The target was a DUF4878 domain-containing protein from Rhodococcus. Its site combined a largely hydrophobic surface, formed mainly by helices and loops, with a more polar stretch of strand. The binder was a helical miniprotein of 93 residues.

Target sequence: MNLAGIRGRRTLAAMTLLGALAAAVGCSGESEPSAESQISAVVGKSFEFMAARDWESVDSTQCSSMRSESPRVDESPFDDTLASLRLDGVENIVVNGDSATADTRHYSTEDPSRMMREDITLIKENGAWVVC

Starting binder sequence: SLLYKILATQFAMEFEKYGDRLGEKEGREEAKDFVDKIDEPLLKRLAKLIFKKMGADISDKEVEKMSKEEIFEKFVEIFRKDPKKFVEIFKKN

Predicted structure:
Amino acid sequence: MNLAGIRGRRTLAAMTLLGALAAAVGCSGESEPSAESQISAVVGKSFEFMAARDWESVDSTQCSSMRSESPRVDESPFDDTLASLRLDGVENIVVNGDSATADTRHYSTEDPSRMMREDITLIKENGAWVVC
Amino acid sequence: SLLYKILATQFAMEFEKYGDRLGEKEGREEAKDFVDKIDEPLLKRLAKLIFKKMGADISDKEVEKMSKEEIFEKFVEIFRKDPKKFVEIFKKN
């Protein structure tokens, strides 16, 4: 088991909880993940796509109202900043129906000792959690 | 959005690096060169977020009417008036 996965990666503790939620099939490798797990996953994908500067994929992690407002950053001075961006974790997830709030923990690989925090809002659109 | 919040924080941290040099001709020109590289729609979105966090008396609608140079000068004004608040807001957990 790789302990380095705690920072910016999902721990095995989250995976065991997903298995416990399976209602009818103990052998199923696929069960409905918790809202917290889905939220952590979509935030993780958003960070991966931002670091790759894949704006179409970033849009897929955003709510529909935010998609038309994606920036044009392909020639911006932020290219190196984005490429260095890493998610360490998602904390303080509070779910209220189809909306949620959470806090990111993230850093730059150019200064990994400086942990940053950003509060975020998520909504559930068409059965999928997205950052809004 | 999350992207804009991350970029706003990075903008603030880059702007902070100029510090007291914003009162000097060369430092101010270097900061202006950094800001000039940001396209106007992105700069306006960053300005809206930063001005709100700093409590500046400028609405989103007013920001949309500002030129990049006017936005830059407002950033310099806000930063120089209270540089500790500028930094502290983006570093708090």
């Amino acid at each position: 088991m790789n302990l380095a996965g705690i920072r910016g990666r999902r721990t095995l503790a989250a995976m065991t909880l997903l298995g416990a939620l399976a209602a009818a099939v103990g052998c199923s490798g696929e069960s409905e993940p918790s809202a917290e797990s889905q939220i952590s996953a979509v935030v993780g994908k958003s960070f991966e796509f931002m670091a790759a500067r894949d704006w179409e994929s970033v849009d897929s992690t955003q709510c529909s109202s935010m998609r038309s407002e994606s920036p044009r950053v392909d020639e911006s001075p932020f290219d190196d900043t984005l490429a260095s961006l890493r998610l360490d974790g998602v904390e303080n997830i509070v779910v209220n129906g189809d909306s949620a709030t959470a806090d990111t923990r993230h850093y730059s690989t150019e200064d990994p000792s400086r942990m940053m925090r950003e509060d975020i809002t998520l909504i559930k659109e068409n059965g999928a959690w997205v950052v809004c | 959005s999350l992207l804009y919040k991350i970029l706003a924080t990075q903008f603030a941290m880059e702007f902070e690096k100029y510090g007291d040099r914003l009162g000097e001709k060369e430092g101010r020109e270097e900061a202006k060169d950094f800001v000039d590289k940001i396209d106007e729609p992105l700069l306006k979105r960053l300005a809206k977020l930063i001005f709100k966090k700093m409590g500046a008396d400028i609405s989103d609608k007013e920001v949309e009417k500002m030129s990049k140079e006017e936005i830059f000068e407002k950033f310099v004004e806000i930063f120089r008036k209270d540089p500790k608040k500028f930094v502290e807001i983006f570093k708090k957990n």

All structures and binding outcomes described here were computed rather than measured. The binder's first helix lay across the site, with L2, L3, I6 and L7 against hydrophobic side chains and K5 paired with target D119. Each round was compared with the parent sequence, the best design up to that point.

When Y4L was introduced, the predicted complex was about as tight as before. In the first helix, tyrosine had rested against target E69 and P71 and hydrogen-bonded to the E69 backbone, whereas leucine only grazed E69. Those contacts seemed dispensable here, and the parent sequence was retained.

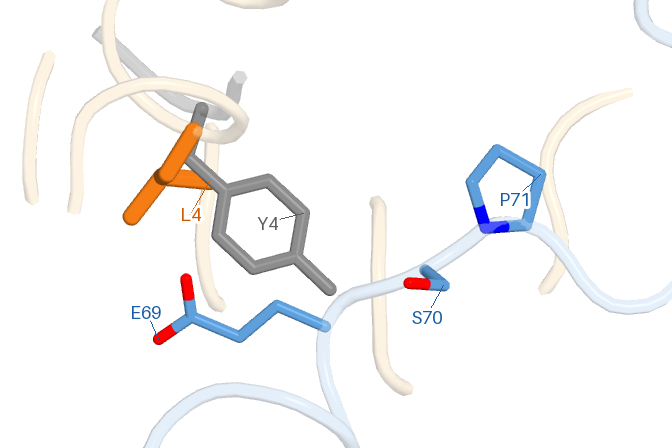
Y4L beside target E69, S70 and P71, with the old side chain gray, the new one orange and target residues blue. Each close-up shows one of several predicted models, with close polar atoms joined by dashes; the text follows the consensus of the predictions, so the two can differ.

Upon L42Y/L46R, the complex was predicted to form far less readily. Both leucines, in the third helix, had leaned on target F78, and the variant could not be placed reliably. Added bulk or charge beside that ring may have been responsible, but the replacements were not tested separately.

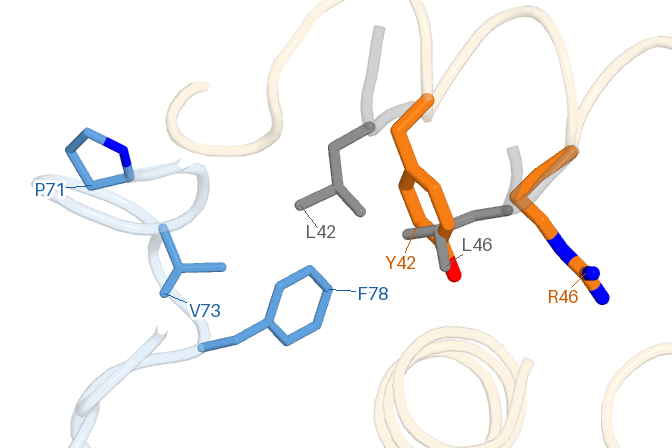
L42Y/L46R with target P71, V73 and F78.

S1L was predicted to leave binding essentially unchanged. The terminal serine had lain against target M66, while leucine made only glancing contact with target Q62, M66 and C132. The extra hydrophobic surface apparently found no snug fit.

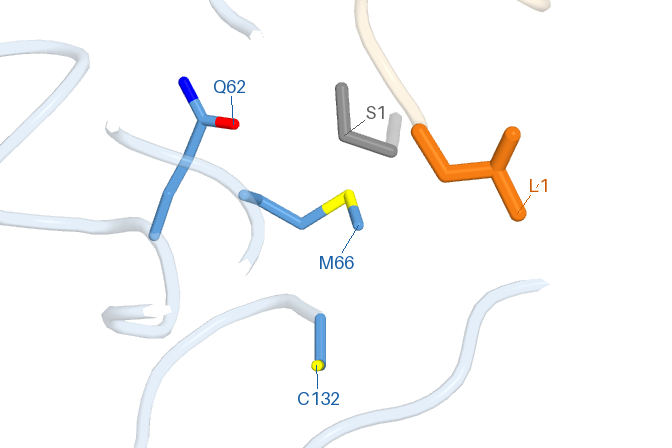
S1L near target Q62, M66 and C132.

For L2K/N93D, the computed verdict was strongly unfavorable. L2 had nestled among target F47, M50, I120 and V131, whereas N93 had merely brushed target R117. No dependable bound arrangement emerged. The cost of burying a charged lysine was the likelier cause, although N93D could have contributed.

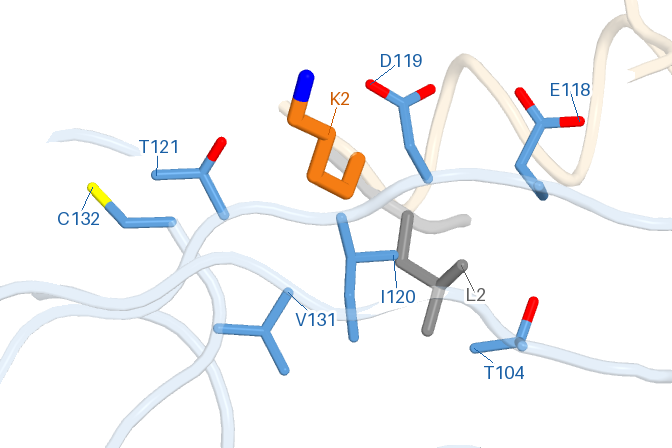
L2K with target residues including I120, V131 and C132.

Carrying E16H/K37L, the binder was expected to engage the target much as before. Histidine gave up a marginal contact with target R114, and leucine, in the second helix, met target P77 as lysine had, suggesting that a hydrocarbon chain sufficed there. Binder T9 gained a hydrogen bond to target E118, without evident net benefit.

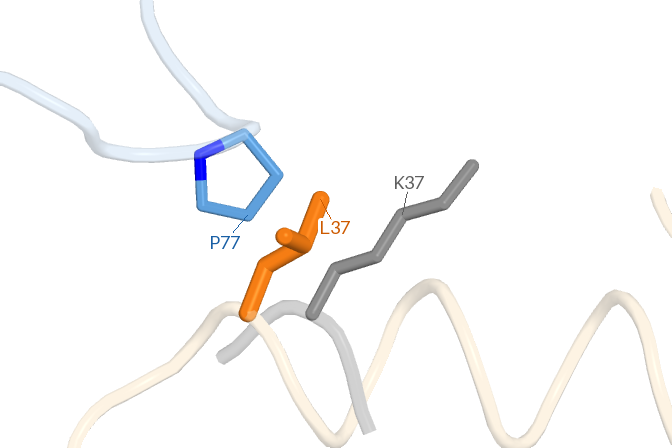
K37L beside target P77.

Swapped into the parent sequence, M13Q did not appreciably alter predicted binding. Methionine had reached from the first helix to target R114 and M116, while glutamine held no persistent contact. This packing therefore appeared to contribute little, and the starting design remained the parent.

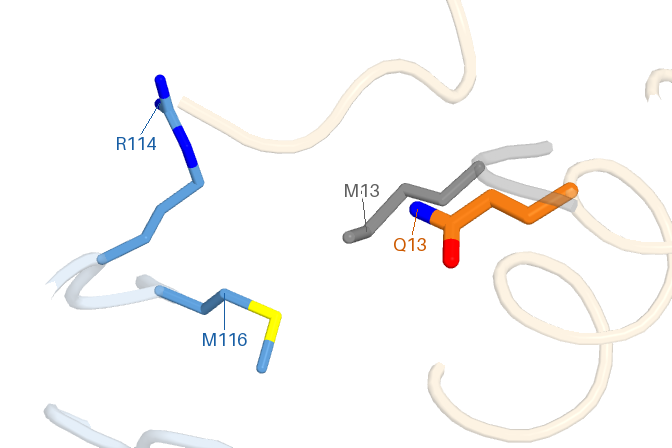
M13Q with target R114 and M116.

When S1M/R45F was introduced, the modelled complex was tighter, and this variant became the parent sequence. M1 kept the contact with target M66 and added a main-chain hydrogen bond to target C132. In the third helix, position 45 exchanged a salt bridge with target E69 for packing against target S70 and P71, a plausible match because aromatic rings stack well on proline. Binder Y4 also shifted from target E69 toward M66 and S70, while binder L3 left target P71. The gain could not be assigned to either replacement alone.

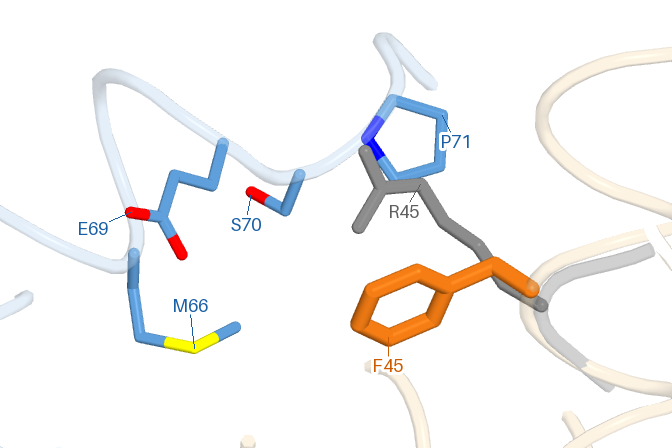
R45F among target M66, E69, S70 and P71.

Upon K37N/P41I, the complex was predicted to form less readily. The shorter asparagine scarcely reached target P77. Isoleucine, in the third helix, pressed on target P71 more closely than proline had, but binder F45 lost target S70. These losses, or the removal of proline's backbone constraint, may have outweighed new packing along the first helix.

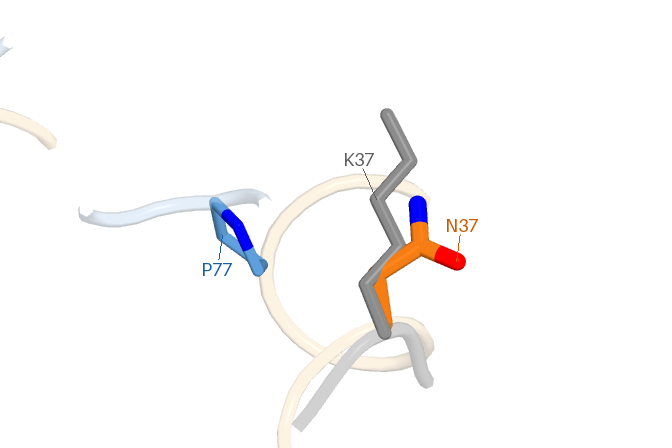
K37N beside target P77.

T9H/K37L was predicted to leave binding about the same. Threonine had only skimmed target E118, whereas histidine hydrogen-bonded to target H106 and E118 and lay against target M116. Leucine again preserved the contact with target P77. The new hydrogen bonds perhaps only repaid the cost of stripping water from polar groups, and neither replacement was kept.

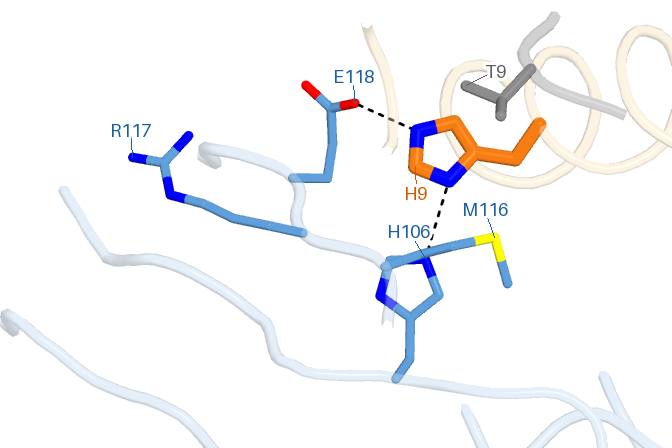
T9H with target H106, M116, R117 and E118.

For I6W, the computed verdict was unfavorable. Isoleucine had fitted against target F47, M50 and L85. Tryptophan kept L85 but left the other two for target T81, L82 and H106, and the salt bridge between binder K5 and target D119 disappeared. The indole was probably too large to sit where isoleucine had.

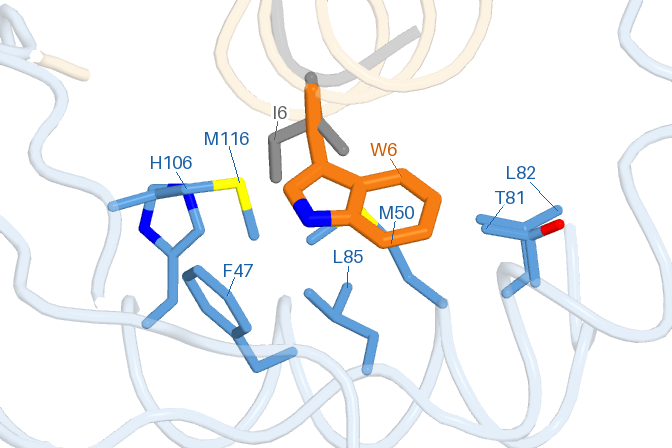
I6W among target F47, M50, T81, L82, L85 and H106.

Carrying M1F/L42M, the binder was expected to engage the target far less readily. Phenylalanine reproduced the contacts with target M66 and C132, and M42 retained target P71 while adding V73. Meanwhile binder L7 lost target V73, and binder F45 lost target S70. Methionine may have crowded its neighbors, but these modest shifts did not explain so large a decline.

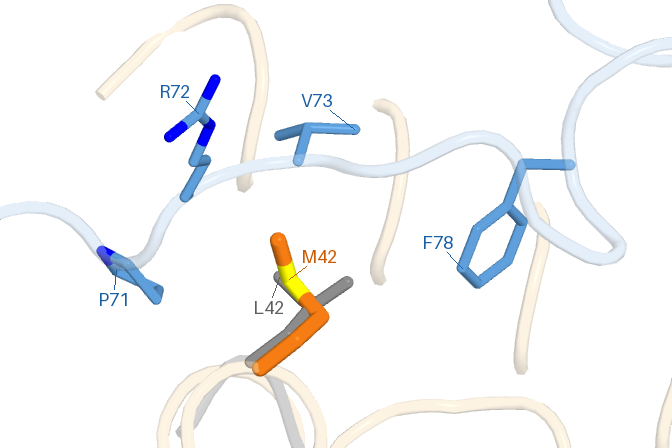
L42M near target P71, R72, V73 and F78.

Placed in the parent sequence, N93Q made little difference to predicted binding. The terminal asparagine had lightly touched target M116 and R117, while the longer glutamine lay on target M115 and hydrogen-bonded to its backbone. Such contacts may be worth little at a chain end, and the replacement was not retained.

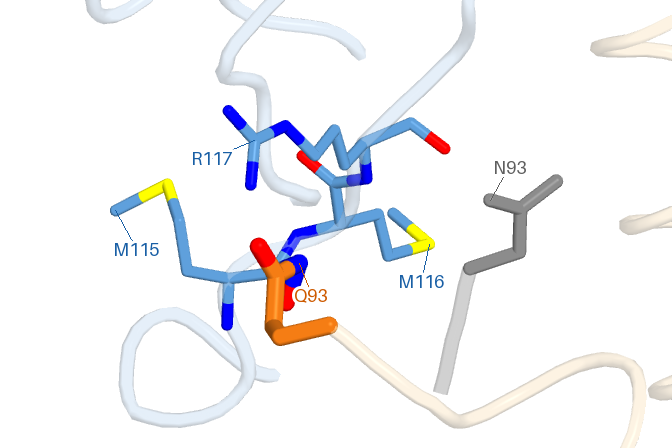
N93Q beside target M115, M116 and R117, with the old binder laid onto the new pose.

When Q10M/K91N was introduced, the modelled complex was tighter, and both replacements were carried forward. In the first helix, methionine kept glutamine's contacts with target F78 and T81 and extended to L82 and L85, nonpolar surroundings suited to its flexible side chain. In the binder's tail, asparagine removed a positive charge near target R114 and hydrogen-bonded to the backbone of target R117, against which binder K92 now settled. Better burial, reduced repulsion or both could have accounted for the gain.

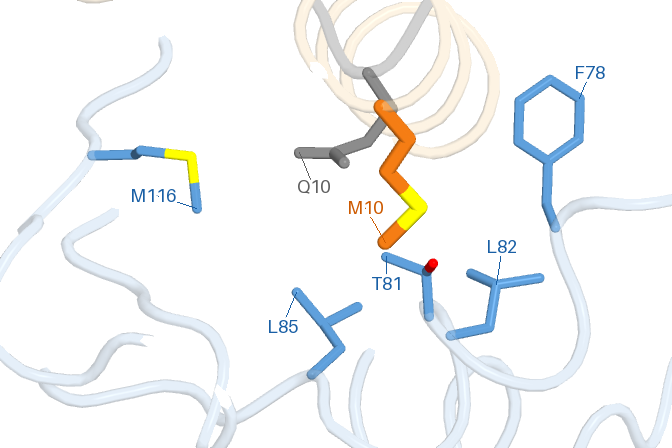
Q10M among target F78, T81, L82, L85 and M116.

Upon E88N, the complex was predicted to form more readily, giving a new parent sequence. Glutamate, in the sixth helix, had made no lasting contact, and asparagine only grazed target M116, so the benefit was probably indirect. Binder K92 gained packing against target E118 and D119, and binder N93 hydrogen-bonded to the backbone of target M115, although binder L46 eased away from target F78. Removing a negative charge may have helped the tail approach the strand's acidic residues.

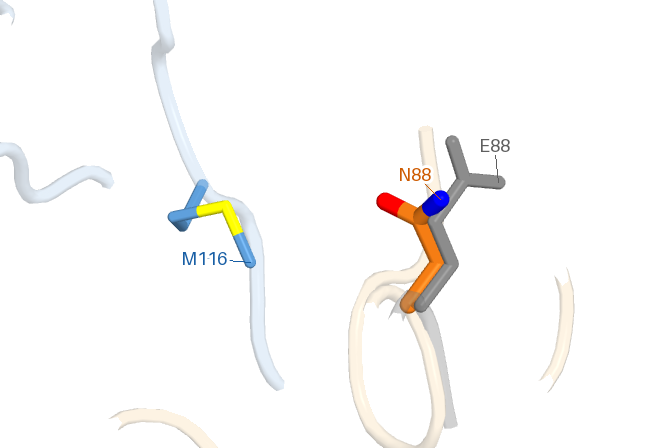
E88N near target M116.

M13Y/L46W was predicted to weaken binding. Tyrosine kept target R114 but lost M116, while tryptophan restored close contact with target F78. Elsewhere, binder M10 lost target L85, binder K37 lost target P77, and binder Y4 lost its hydrogen bond to target S70. One or both of the larger rings may have unsettled the surrounding fit.

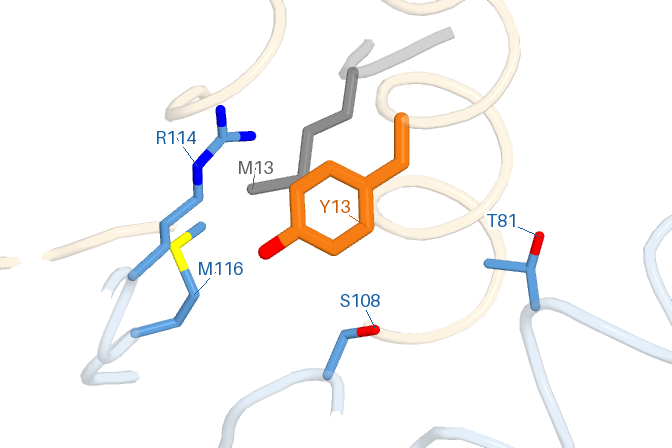
M13Y with target T81, S108, R114 and M116.

For I6L/K92Y, the computed verdict was strongly unfavorable. Leucine retained target F47 and H106 but traded L85 for M50. K92 had formed a salt bridge with target D103, shared a main-chain hydrogen bond with target R117 and lain along E118 and D119; tyrosine kept only packing against R117. Loss of that network offered a plausible explanation, although altered branching at position 6 could also have mattered.

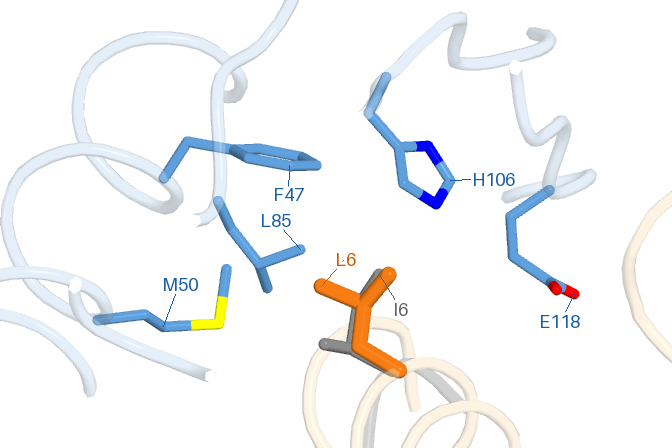
I6L among target F47, M50, L85, H106 and E118.

Carrying K37L/F90Q, the binder was expected to engage the target less readily. Leucine still met target P77. In the tail, glutamine replaced phenylalanine's packing against target E118 with hydrogen bonds to that residue and the backbone of target R117, while binder M10 lost target L85 and binder M13 lost target R114. Because K37L had been tolerated in other pairings, suspicion fell on the loss of the aromatic ring, though F90Q was not tested alone.

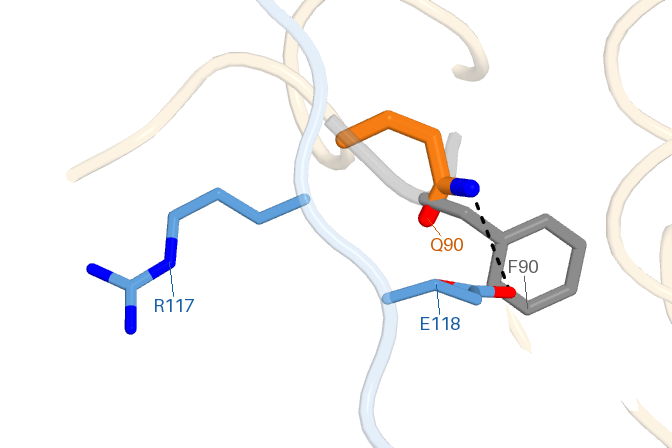
F90Q beside target R117 and E118, with the old binder laid onto the new pose.

The best design overall was S1M/Q10M/R45F/E88N/K91N. It was predicted to bind far better than the starting design, and its interface was modelled with confidence.

Final binder sequence: MLLYKILATMFAMEFEKYGDRLGEKEGREEAKDFVDKIDEPLLKFLAKLIFKKMGADISDKEVEKMSKEEIFEKFVEIFRKDPKKFVNIFNKN

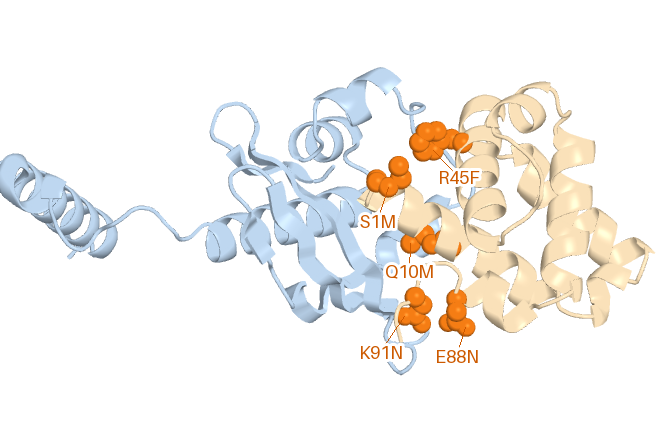
The whole final complex, with the target pale blue, the binder pale orange and the side chains that differ from the start as orange spheres.

The predictions favored a binder whose first helix presented a closely fitted aliphatic face: L2 and L3 around target M50, I6 against target F47 and L85, and L7 and M10 against target F78 and L82. Binder F11, F34 and I38 added nonpolar cover for target F78, and the favored pairing of M1 and F45 met target M66 and P71. Along the target's strand, the preference was for complementary charge and backbone hydrogen bonds, with binder K5 and K92 opposite target D119 and D103, neutral asparagines at binder positions 88 and 91, and phenylalanine retained at 90.

Binder positions 4, 9, 13 and 93 tolerated some variation, and extra hydrogen bonds alone did not ensure a predicted gain. The predictions argued against tryptophan at position 6 and, less certainly because the replacements came in pairs, against charge at positions 2 or 46, a bulky ring at 46, replacing L42, or giving up the lysine at 92.